Biochemist: A tyrosine stands out from a strand of our target, a Nocardiaceae thioesterase, in a site that mixes hydrophobic and charged side chains. The binder is a nanobody, numbered sequentially along its chain.

Target: MKAHSFAEPTPVDSSVQIVSVHVDAVEVECCGPFPVVGEPCSWTLTPRSRVDEFDGWVHGGMPASGVQTAGVVLGILVETTSYVEVGNPKMWLPVEDSETYRRVDASPRWFRRFGDFDFEPQNRMETGLVVELATTRAPFR

Starting nanobody: QLQLVESGGGLVQAGGSMRLSCAASRNFSNYIIGWHRQAPGKQRELVAKIFADLPIYADSVKGRFTISRDNTKNTVYLQMNSLKVEDTAVYYCAARTPSSPTEYWGQGTQVTVSS

Structural biologist: Every structure and binding outcome we discuss comes from computational prediction, and none is measured.

Biochemist: The binder's F51, in CDR2, rests against target L77, Y101 and V130. Is F51Y an improvement?

Structural biologist: No, it's predicted to be a large step backward, with no reliable placement on the target. The added hydroxyl may be hard to fit or bury there.

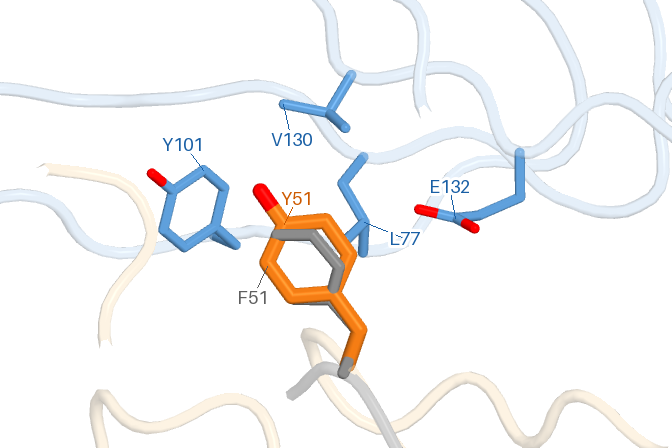
F51Y overlaid on the earlier pose, with the old side chain gray, the new one orange, and target L77, Y101, V130 and E132 blue. Here and below, any dashes link polar atoms that lie close in one sampled model; the discussion ignores those that don't recur across predictions.

Biochemist: Evaluate F51L, which replaces that same ring: better, worse or equivalent?

Structural biologist: A worse binder, as modelled. Leucine keeps only target L77, while binder A52 picks up Y101. Its shape probably suits this patch less well.

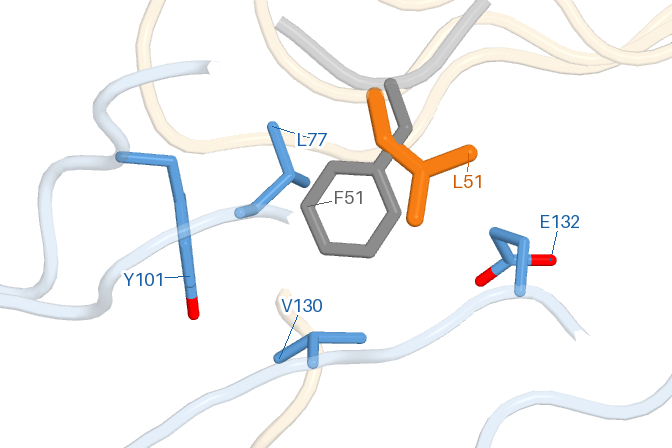
F51L beside target L77, Y101, V130 and E132.

Biochemist: In CDR3, E103 forms a salt bridge with target R50. Does E103A improve, impair or maintain binding?

Structural biologist: It's expected to impair it severely. No convincing complex emerges, which suggests that the charge pair helps anchor the loop.

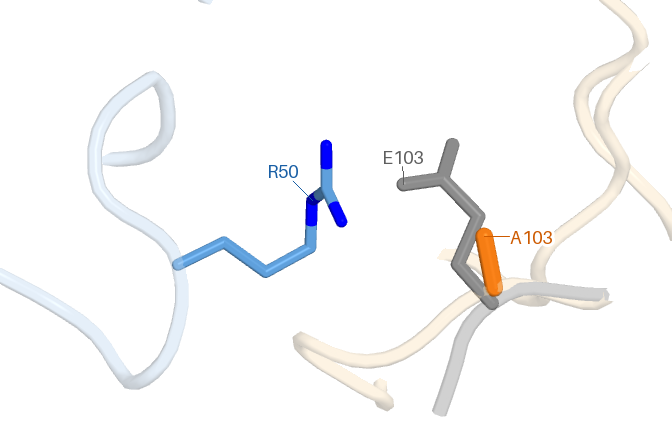
E103A overlaid on the earlier pose, near target R50.

Biochemist: K49 in CDR2 pairs with target E132. Would you keep K49L or drop it?

Structural biologist: Drop it; predicted binding suffers badly. The nanobody's position becomes uncertain, plausibly because leucine leaves that glutamate without a countercharge.

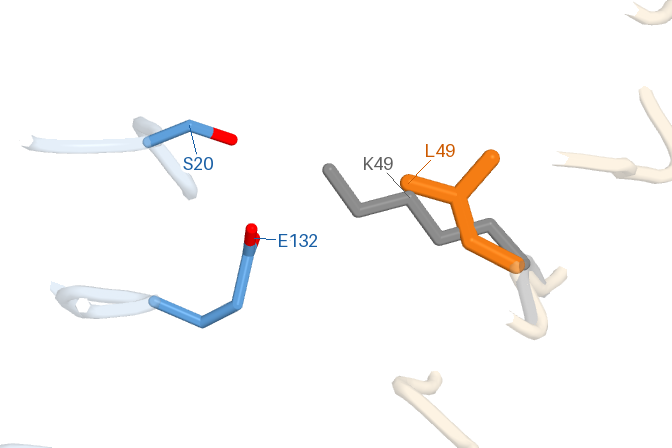
K49L overlaid on the earlier pose, near target S20 and E132.

Biochemist: Back to binder F51 and its hydrophobic patch. Is F51I an improvement?

Structural biologist: No, it's predicted to be on par, so phenylalanine stays. Isoleucine touches target L77 and E132. Binder T97 gains a hydrogen bond to target D97, while binder R96 loses its salt bridge to target D52, so the changes may cancel.

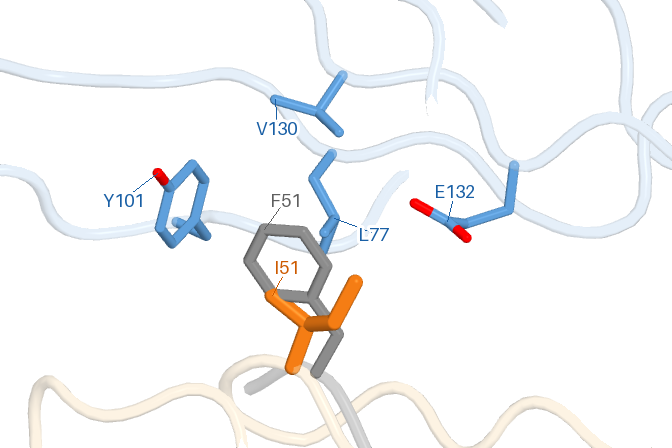
F51I with target L77, Y101, V130 and E132.

Biochemist: In the starting design, CDR3's T97 makes no lasting target contact. How do you rate T97K?

Structural biologist: A better binder, by prediction. Lysine forms a salt bridge with target D97, probably helped by its longer reach. This becomes the working design.

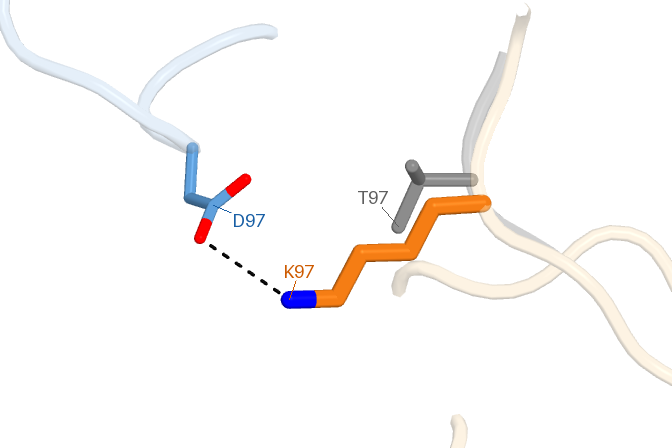
T97K near target D97.

Biochemist: P55 in CDR2 only grazes target R103. What's your estimate for P55G?

Structural biologist: It likely impairs binding, so proline stays. Glycine has no persistent contact, though binder K97 now also presses against target D97. Proline's rigidity may hold CDR2 in a useful shape.

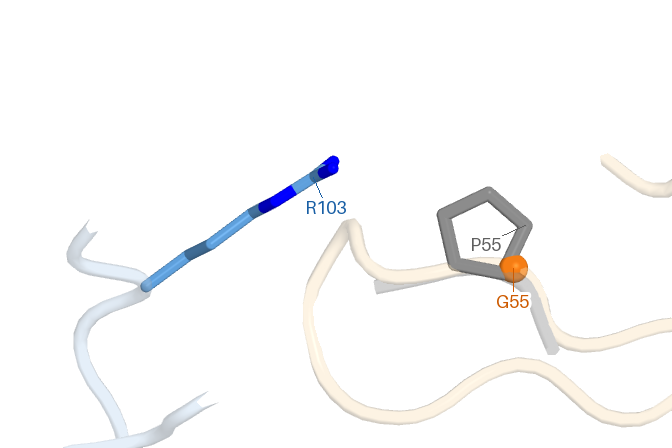
P55G near target R103.

Biochemist: CDR2's D53 lies against target R103, with a backbone hydrogen bond between them. Keep D53V or drop it?

Structural biologist: Drop it; computed binding falls sharply. Valine still touches that arginine, but the hydrogen bond goes and the nanobody shifts. Binder K49, F51 and L54 lose target E132, Y101 and G75 respectively, while binder N30 meets target T100 and Y101. Branched, uncharged valine may disturb the loop beside the arginine.

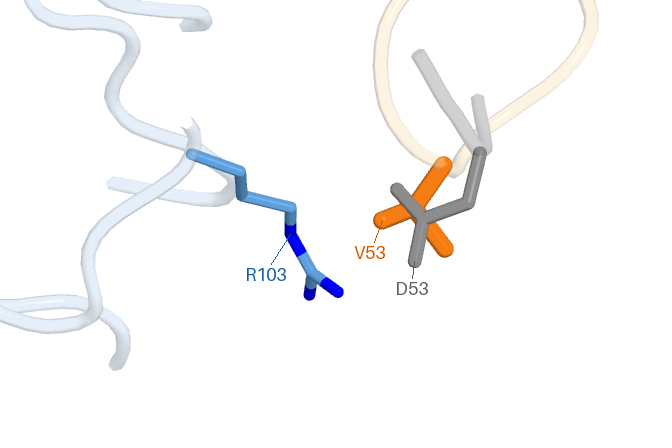
D53V near target R103, with the old binder overlaid on the new pose.

Biochemist: Its neighbour L54 nestles among target G75, L77 and R103. Does L54S improve on the working design?

Structural biologist: No, the prediction is a big step backward, with no dependable bound arrangement. Small, polar serine presumably cannot cover the surface that leucine does.

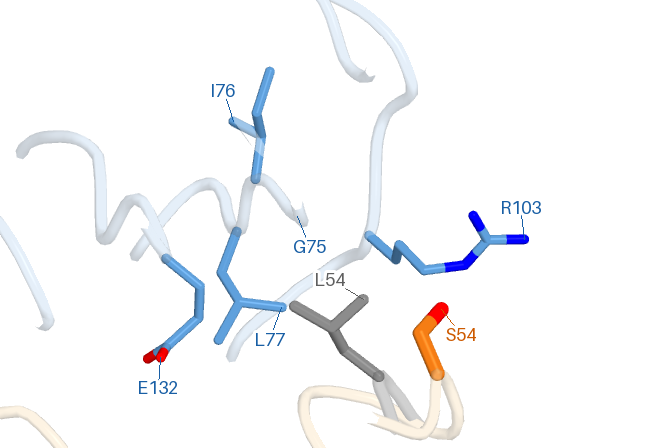
L54S overlaid on the earlier pose, with target G75, I76, L77, R103 and E132.

Biochemist: E103R reverses the binder charge paired with target R50. Better, worse or equivalent?

Structural biologist: Far worse, as modelled. The new arginine bridges to target D52, and binder R96 adds packing against target E53. But the swap puts a positive charge against R50, and trading attraction for repulsion probably outweighs those gains.

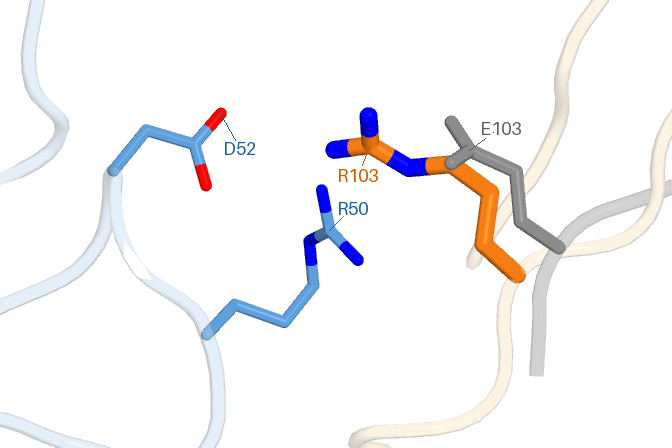
E103R with target R50 and D52.

Biochemist: Binder F51 still contacts target L77, Y101 and V130. Does F51H improve, impair or maintain binding?

Structural biologist: It's predicted to improve it greatly, and it joins T97K in the working design. Histidine keeps L77 and Y101 and loses V130, so the contacts don't explain the gain. A smaller, polar ring might suit a patch bordered by target E132.

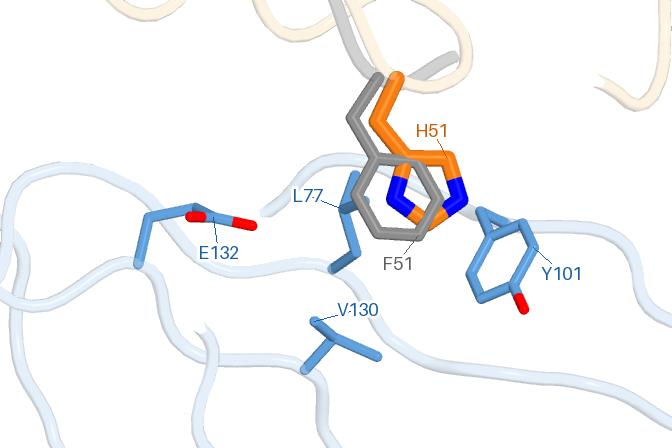
F51H among target L77, Y101, V130 and E132.

Biochemist: E103D shortens the binder's partner for target R50. Would you keep it?

Structural biologist: Either way; predicted binding hardly shifts, and glutamate stays. The salt bridge survives, binder S99 hydrogen-bonds to target R48, and binder S100 gains a backbone hydrogen bond with R50. Charge seems to matter more than length here.

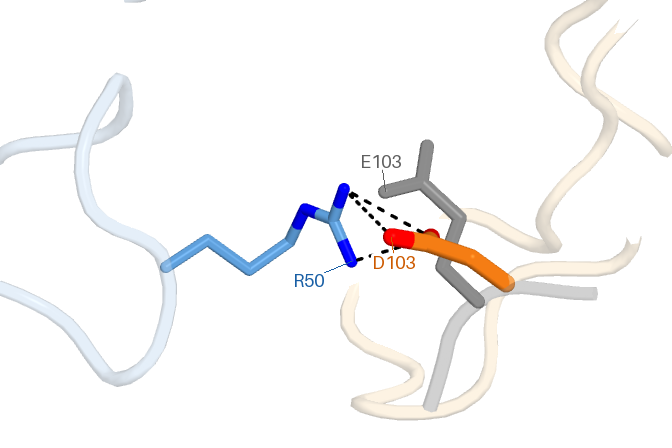
E103D beside target R50.

Biochemist: The binder's H51 now sits against target L77 and Y101. Is H51L an improvement?

Structural biologist: No, it's a predicted step backward. Leucine touches both residues, and binder A52 also reaches Y101. The contacts alone don't account for the decline; histidine's shape or polarity may matter.

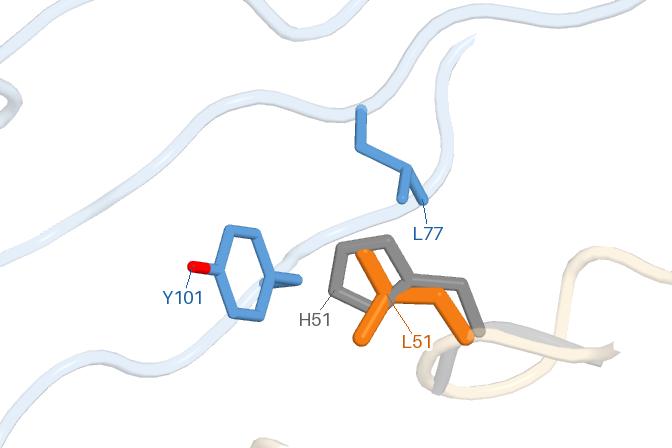
H51L with target L77 and Y101.

Biochemist: N30 in CDR1 has no stable contact with the target. How do you evaluate N30Y?

Structural biologist: A much worse binder, by prediction. Tyrosine finds no lasting partner either, and the nanobody moves. Its bulk might disturb the neighbouring loops, but no contact explains the loss.

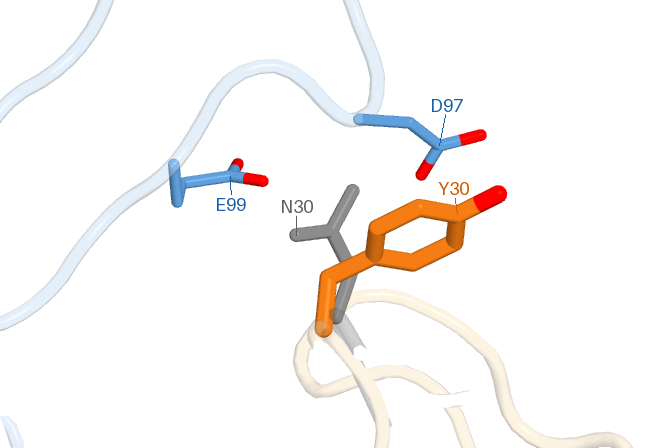
N30Y with target D97 and E99.

Biochemist: CDR3's S99 just brushes target E99. What do you estimate for S99R?

Structural biologist: It likely maintains binding, so serine stays. Arginine forms salt bridges with target E79 and E99 but also approaches target R48, whose repulsion may offset them.

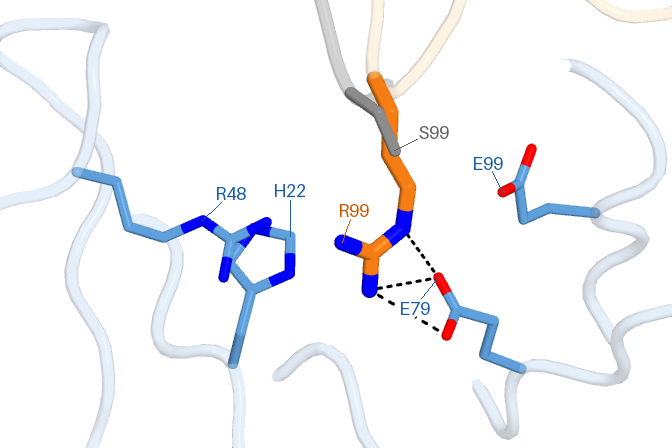
S99R among target H22, R48, E79 and E99.

Biochemist: Which design comes out best overall?

Structural biologist: The one carrying F51H and T97K. It's predicted to bind far better than the start, with a confidently modelled interface.

Final nanobody: QLQLVESGGGLVQAGGSMRLSCAASRNFSNYIIGWHRQAPGKQRELVAKIHADLPIYADSVKGRFTISRDNTKNTVYLQMNSLKVEDTAVYYCAARKPSSPTEYWGQGTQVTVSS

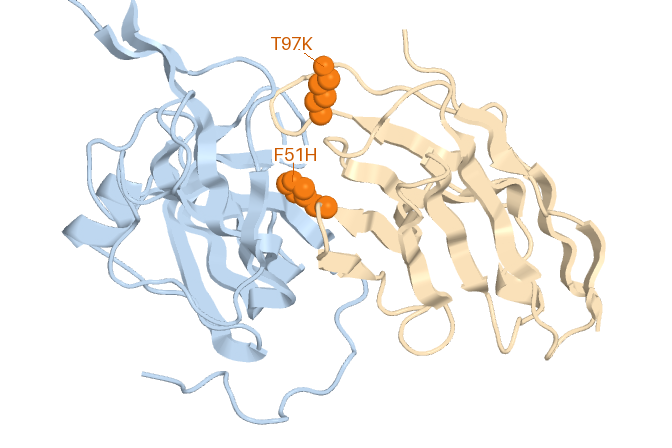
The final complex, with the target pale blue, the binder pale orange, and the side chains from F51H and T97K as orange spheres.

Biochemist: So what does this target want from a binder?

Structural biologist: The predictions favor a CDR2 fitted closely to the target's strands. Histidine is the best residue tried at binder position 51, against target L77 and Y101. Hydrophobic binder L54 covers target G75, L77 and R103, while binder I56, never varied, covers target I18, L74 and E132. Binder D53 keeps its backbone hydrogen bond with target R103, and binder P55 may steady the loop.

Around that core, they favor complementary charges: binder K49 for target E132, binder K97 for target D97, and either acid at binder position 103 for target R50. They disfavor removing or reversing those charges, and they go against a binder with tyrosine or leucine at 51, valine at 53, serine at 54, glycine at 55 or tyrosine at 30. An extra salt bridge may bring no benefit when it also puts like charges together.